A binder for this site on the anti-sigma factor antagonist from Actinomycetes faced a mixed chemical problem. The target's helices exposed leucine, valine and phenylalanine right beside several arginines, putting greasy surface next to charges that are costly to take out of water. All structures and binding effects described here were computed, and none was tested by experiment.

The target sequence: MTLDTRTTVRARTATITLTGDVDAASASVLDEAIAAAAVSSPRRLVLDLNAVDYLSSAGLRCLVFAHQRLGRGVEIVLAGAHPDVAETVRLAGFDRVATIEDQVGG

The starting design, an 84-residue minibinder: GPYSVMLFWRGEKGEQLGVFVTENEEALKNEELLKKEILKFLKENGLDDVEVDDIEVFDIEPISEEDAERGKKDLKKLIKKLKQ

Co-folded model of the target and the binder:
């Protein structure tokens, strides 16, 4: 059960690249990465999900907290989500507060 | 018009994010009434292990009639997927 994160900041965009699974055991890793990225006061937060096989409800809660913390002035982008992950995000309704893109860099 | 209500609820399979659609503007001003309306919907769709205190509402926005119809279908689909 592992999740690796890597954050880059360019202009007002913070991009967090995730590798592994986002579940109850790893959700704190994601939460910490989002908090660290928020320090740069981004206008756009991109989560690169190309290497994420699984995103649980615990992961979605982290994203909801990110939305609440960052405010409506910060665009959250979920990029590169595998079809099953994207479907979960859409059925849960999170696409109402975040943009789902096929690839990073949209 | 209709509103989307984003929420978490706690059930047998843990915590779940979802979007509830309502046109009841009185419920939008009264969190307890809103949670009771949500709870009624969840129970009608087979989630019997949820109580009012298991529901957390965190975002409410007006939506179009088209989005409202899709949201109603999506929540029912999500609940069916959870029961599998």
């Amino acid at each position: 059960m592992t999740l690796d994160t890597r954050t880059t900041v360019r202009a007002r965009t913070a991009t967090i690249t995730l590798t592994g699974d986002v579940d109850a055991a790893s959700a704190s890793v994601l939460d910490e990465a989002i908090a660290a990225a928020a320090v740069s006061s981004p206008r756009r937060l991109v989560l690169d999900l190309n290497a994420v096989d699984y995103l649980s409800s615990a992961g979605l809660r982290c994203l909801v907290f990110a939305h609440q913390r960052l405010g409506r002035g910060v665009e959250i982008v979920l990029a590169g989500a595998h079809p099953d992950v994207a479907e979960t995000v859409r059925l849960a309704g999170f696409d109402r507060v975040a943009t789902i893109e096929d690839q990073v860099g949209g | 018009g209709p509103y989307s209500v984003m929420l978490f609820w706690r059930g047998e399979k843990g915590e779940q994010l979802g979007v509830f659609v309502t046109e009841n503007e009185e419920a939008l001003k009264n969190e307890e009434l809103l949670k009771k309306e949500i709870l009624k919907f969840l129970k009608e769709n087979g989630l019997d292990d949820v109580e009012v205190d298991d529901i957390e509402v965190f975002d409410i926005e007006p939506i179009s009639e088209e989005d409202a119809e899709r949201g109603k279908k999506d929540l029912k689909k999500l609940i069916k997927k959870l029961k599998q």

Each mutant was compared with the reference, the best design up to that point. All changes were made in the binder.

The first mutant was p.Gln16Glu + p.Leu17Gln, in the second strand. Gln16 had hydrogen-bonded to target Ser57, and Leu17 had rested against target Leu60, Ala92 and Phe94. The short version: likely much worse binding. No reliable bound arrangement emerged, perhaps because a polar amide suited that greasy patch poorly.

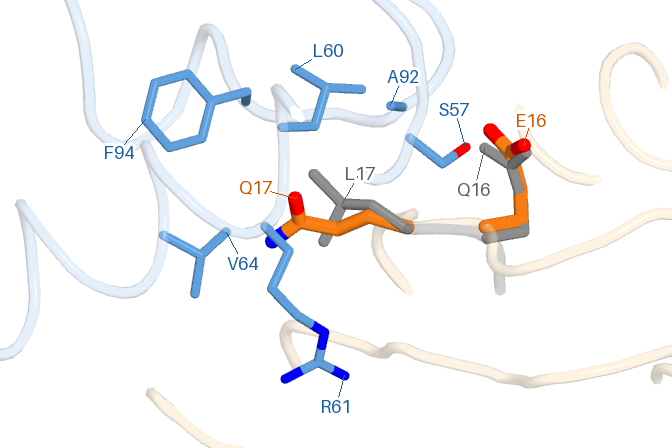
The p.Gln16Glu + p.Leu17Gln mutant overlaid on the reference pose near target Ser57, Leu60, Ala92 and Phe94, with old side chains gray, new ones orange and target residues blue. Only one of the repeated predictions is pictured each time, with dashes for its possible hydrogen bonds; some don't hold up in repeat predictions, and the text doesn't count them.

In p.Met6Phe + p.Leu78Tyr, the first strand lost a methionine that grazed target Gly93, Phe94 and Val97, and the third helix lost a leucine lying against target Leu91. Under these changes, the interface was predicted to weaken. Its geometry was uncertain, and either rigid ring may have been too bulky.

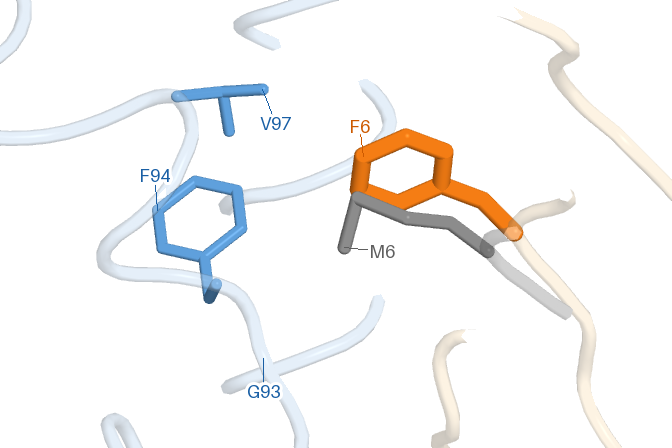
The p.Met6Phe change beside target Gly93, Phe94 and Val97.

Next came p.Phe8Met + p.Glu15Ala. Phe8, in the first strand, had covered target Arg61 and Val64. Glu15, in the second, had lain against that arginine in a salt bridge and made a backbone hydrogen bond to target Ser57. In summary, this was a large predicted setback. The binder could not be placed reliably, plausibly because Arg61 lost both a ring and a countercharge.

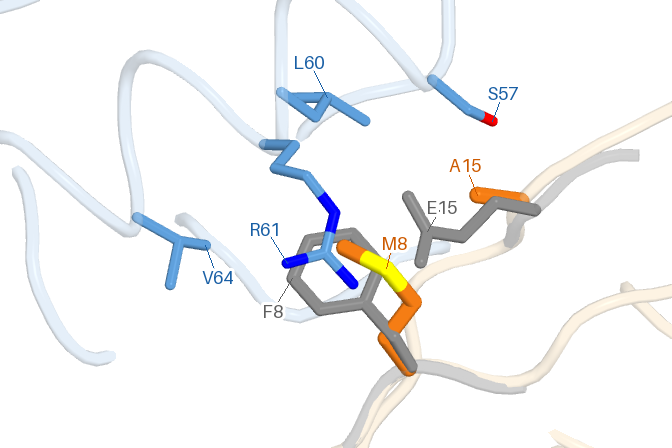
The p.Phe8Met + p.Glu15Ala mutant overlaid on the reference pose near target Ser57, Arg61 and Val64.

The pair p.Phe58Met + p.Glu61Asp altered the third strand, where Phe58 touched target Val64 and Glu61 had no lasting partner. On the target, it was a probable improvement, and it became the reference. Met58 reached target Val64 and Phe65 and made a backbone hydrogen bond to target Gln68, while Asp61 formed a salt bridge with target Arg72. Binder Met6 also gained target Val64, although Gln16 lost its hydrogen bond and Glu15 some packing. A flexible side chain and a new ion pair may both have helped seat the strand.

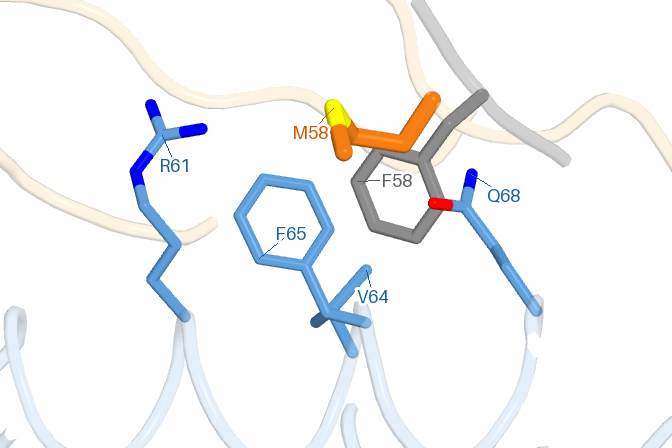
The p.Phe58Met change among target Arg61, Val64, Phe65 and Gln68.

With p.Glu56Met + p.Asp74Asn, the changes fell on a third-strand salt bridge to target Arg61 and a third-helix contact with target Leu91. Put briefly, much worse binding was likely. The complex was poorly defined, and methionine's inability to balance the arginine's charge offered one explanation.

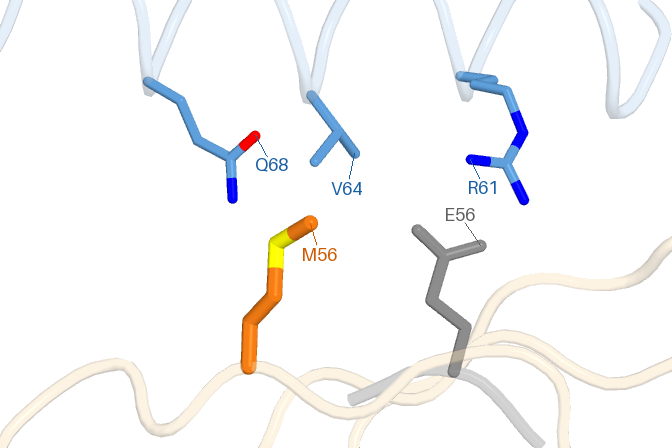
The p.Glu56Met change overlaid on the reference pose near target Arg61, Val64 and Gln68.

The mutant p.Met6Tyr + p.Phe8Lys replaced Met6, now against target Val64 and Val97, and the ring over target Arg61 and Val64. The interface was expected to become far weaker. No dependable placement was found. Lysine could have repelled Arg61, and position 6 may again have lacked room for a ring.

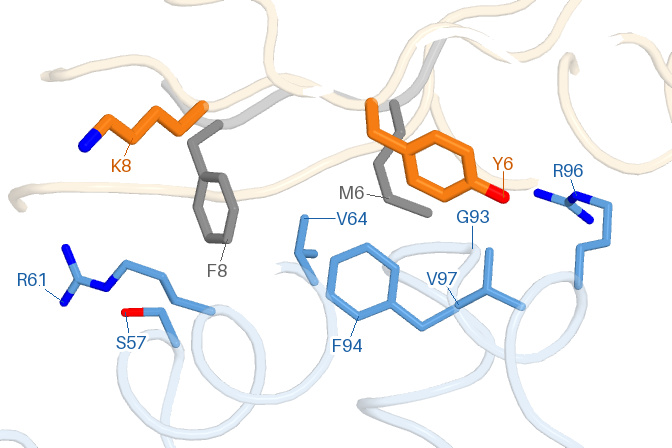
The p.Met6Tyr + p.Phe8Lys changes near target Arg61, Val64, Phe94 and Val97.

In p.Phe8Asn + p.Asp59Glu, the same phenylalanine was exchanged along with a third-strand aspartate that brushed target His67 and Gln68. The summary was a major computed setback. Contacts could not be assigned with confidence, but a small polar amide would probably have covered Val64 poorly.

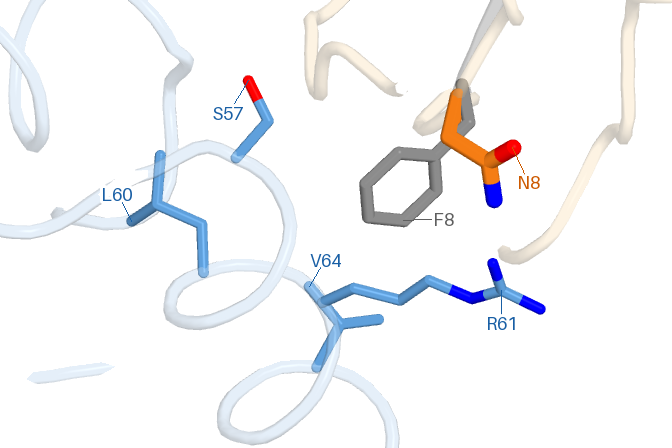
The p.Phe8Asn change near target Ser57, Leu60, Arg61 and Val64.

Both halves of p.Ser4Ile + p.Ile63Asp involved target Arg96, which first-strand Ser4 skimmed and loop residue Ile63 leaned against. The pair was a probable impairment. Ile4 met the arginine, but Asp63 found no stable partner despite its complementary charge. Contacts shifted elsewhere too: binder Asp54 paired with target Arg61, while binder Val19 left Arg96. Position 63 may have needed a nonpolar side chain against the arginine's carbon stem.

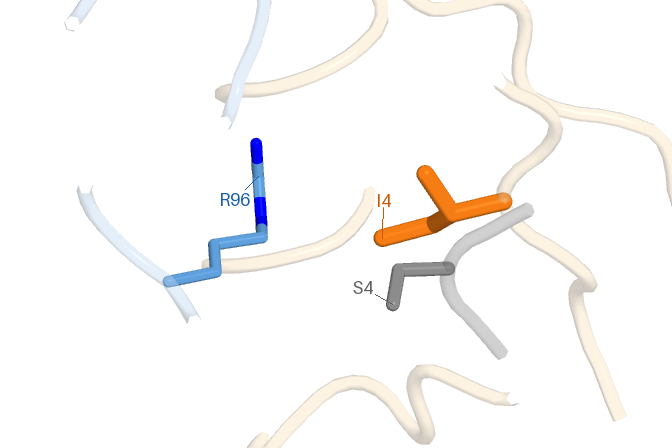
The p.Ser4Ile change beside target Arg96.

The changes p.Phe8Tyr + p.Glu15Asp added a hydroxyl to the ring over target Arg61 and Val64 and shortened the acid bridging to Arg61. In short, predicted binding was much worse. The model settled on no clear complex. Ring and charge both survived, so exact fit and reach may have mattered.

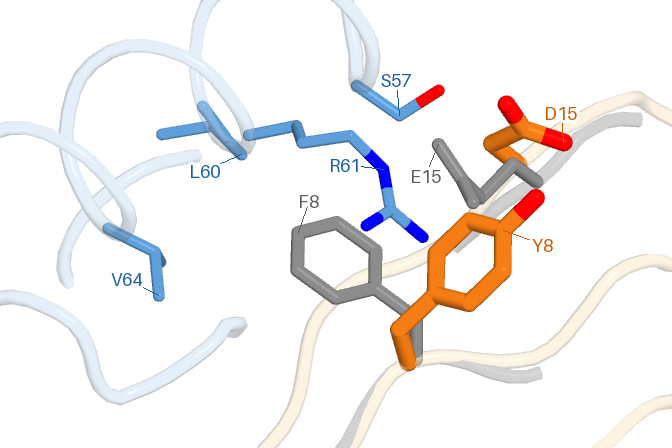
The p.Phe8Tyr + p.Glu15Asp mutant overlaid on the reference pose near target Ser57, Arg61 and Val64.

Then p.Ile63Met + p.Asp74Asn revisited the residues lying against target Arg96 and Leu91, respectively. Under this pair, the modelled interface became stronger, and the mutant took over as reference. Met63 kept the Arg96 contact, binder Ser4 closed in on that arginine, and Asn74 only brushed target Arg90 and Leu91. Methionine may have followed the arginine's stem more easily. Since Asn74 was tolerated here, suspicion for the earlier loss fell on p.Glu56Met.

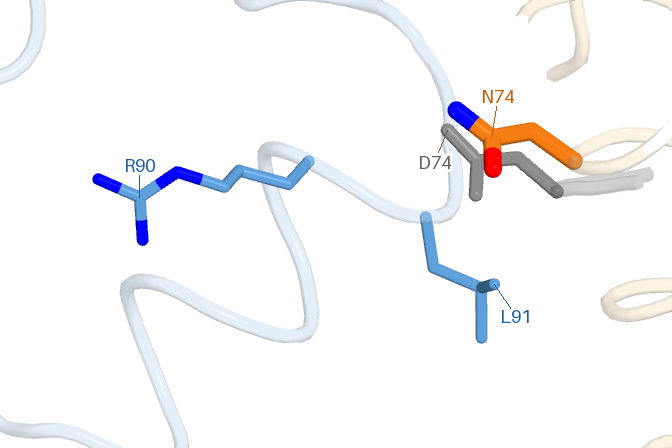
The p.Asp74Asn change beside target Arg90 and Leu91.

In p.Leu17Lys + p.Glu56Arg, positive charges replaced the leucine against target Leu60, Val64 and Ala92 and an acid paired with target Arg61. It amounted to a severe predicted setback, with no trustworthy bound model. Burying a lysine and facing arginine with arginine would each be expected to carry a cost.

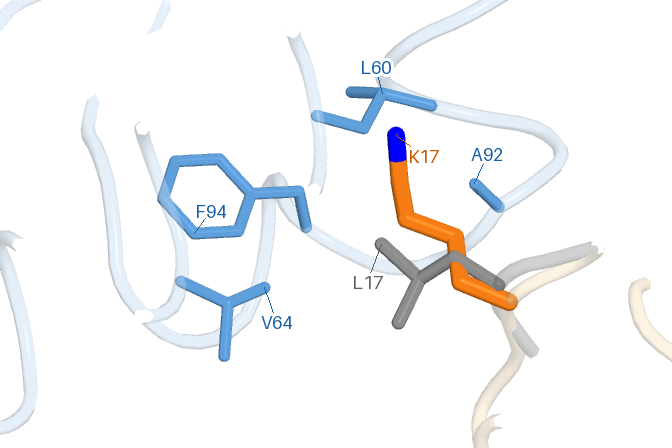
The p.Leu17Lys change overlaid on the reference pose near target Leu60, Val64, Ala92 and Phe94.

The mutant p.Phe8Tyr + p.Asp67Glu again modified the ring over target Arg61 and Val64, and lengthened a third-helix acid that formed a salt bridge with target Arg96. On the target, a large impairment was probable. The binder's position was unresolved. Two poor results with Tyr8 suggested an unwelcome hydroxyl, though neither tested it alone.

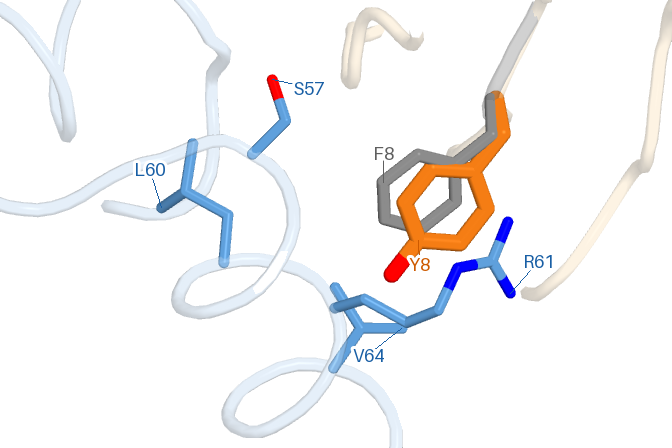
The p.Phe8Tyr change overlaid on the reference pose near target Leu60, Arg61 and Val64.

Next, p.Glu15Asn + p.Asp59Leu removed two acids, one engaging target Ser57 and Arg61, the other by now hydrogen-bonded to target His67. The short version was likely far poorer binding. No convincing arrangement appeared, possibly because asparagine could not form the salt bridge, nor leucine a side-chain hydrogen bond.

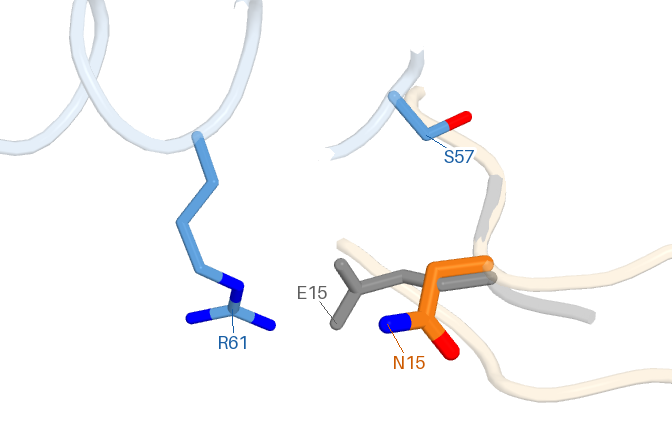
The p.Glu15Asn change overlaid on the reference pose near target Ser57 and Arg61.

The pair p.Glu15Gln + p.Lys77Arg neutralized that same glutamate without shortening it and replaced a third-helix lysine resting on target Leu91. The interface was predicted to become much weaker. Gln15 still touched and hydrogen-bonded to target Arg61, while Arg77 kept Leu91 and gained a salt bridge to target Glu87. However, position 15 lost its salt bridge and its bond to target Ser57, binder Met58 lost its bond to target Gln68, and binder Asp67 parted from target Arg96. The gains apparently could not compensate.

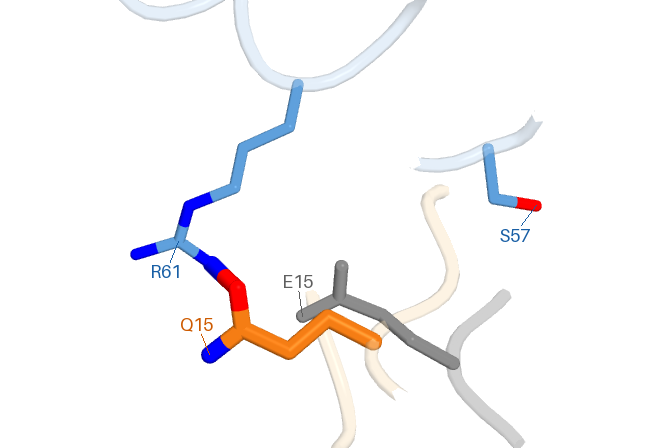
The p.Glu15Gln change beside target Ser57 and Arg61.

With p.Glu56Thr + p.Lys81His, two salt bridges were involved, from the third strand to target Arg61 and from the third helix to target Glu87. In sum, the computed setback was large. The complex was again ill-defined, consistent with a need for an acid at position 56, although histidine may have contributed.

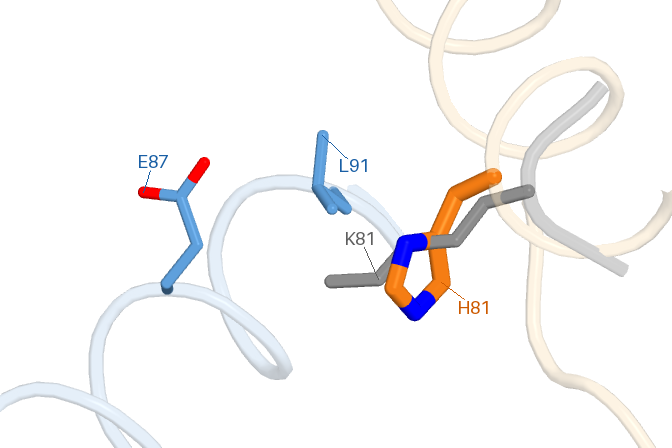
The p.Lys81His change near target Glu87 and Leu91.

The changes p.Asn45Gln + p.Gly71Ala sat in the second and third helices, where neither residue had a persistent contact with the target. They were a probable improvement and were kept. Neither new residue engaged the target, though binder Lys81 now lay against target Leu91. The contacts did not really explain the gain; alanine may have steadied its helix better than glycine.

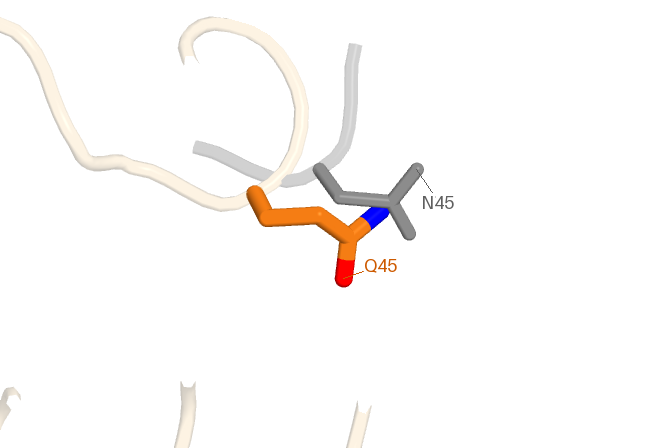
The p.Asn45Gln change, with no target residue close enough to draw.

That mutant was the best overall, with a confidently modelled interface and a predicted result far better than the start. It carried p.Asn45Gln + p.Phe58Met + p.Glu61Asp + p.Ile63Met + p.Gly71Ala + p.Asp74Asn.

The final sequence: GPYSVMLFWRGEKGEQLGVFVTENEEALKNEELLKKEILKFLKEQGLDDVEVDDIEVMDIDPMSEEDAERAKKNLKKLIKKLKQ

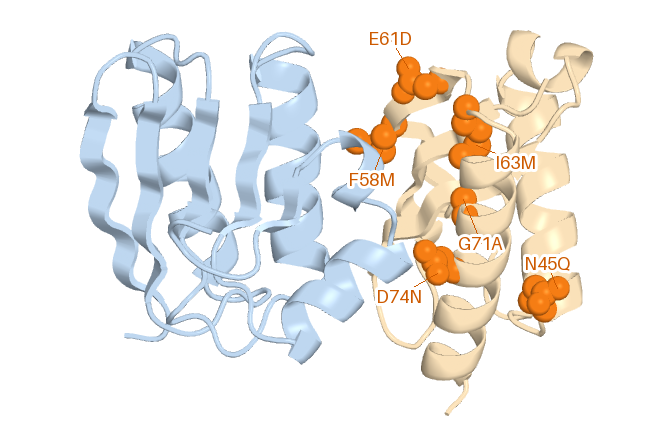
The final complex, with the target pale blue, the binder pale orange and side chains that differ from the start as orange spheres.

Because changes came in pairs, the lessons for single positions remained inferences. The predictions favored a nonpolar center, with binder Met6, Phe8, Leu17 and Met58 gathered around target Val64 and reaching its hydrophobic neighbors. Around it they favored acids: Glu15 and Glu56 for target Arg61, Asp61 for target Arg72, and Asp59 for target His67. Target Arg96 was best met by binder Ser4, Val19 and a nonpolar Met63, while binder Asn74, Lys77, Leu78 and Lys81 covered target Leu91. The predictions argued against rings at binder position 6, polar or charged side chains at 17, an acid at 63, and every replacement tried for Phe8, Glu15 or Glu56, even those as conservative as tyrosine for phenylalanine or aspartate for glutamate.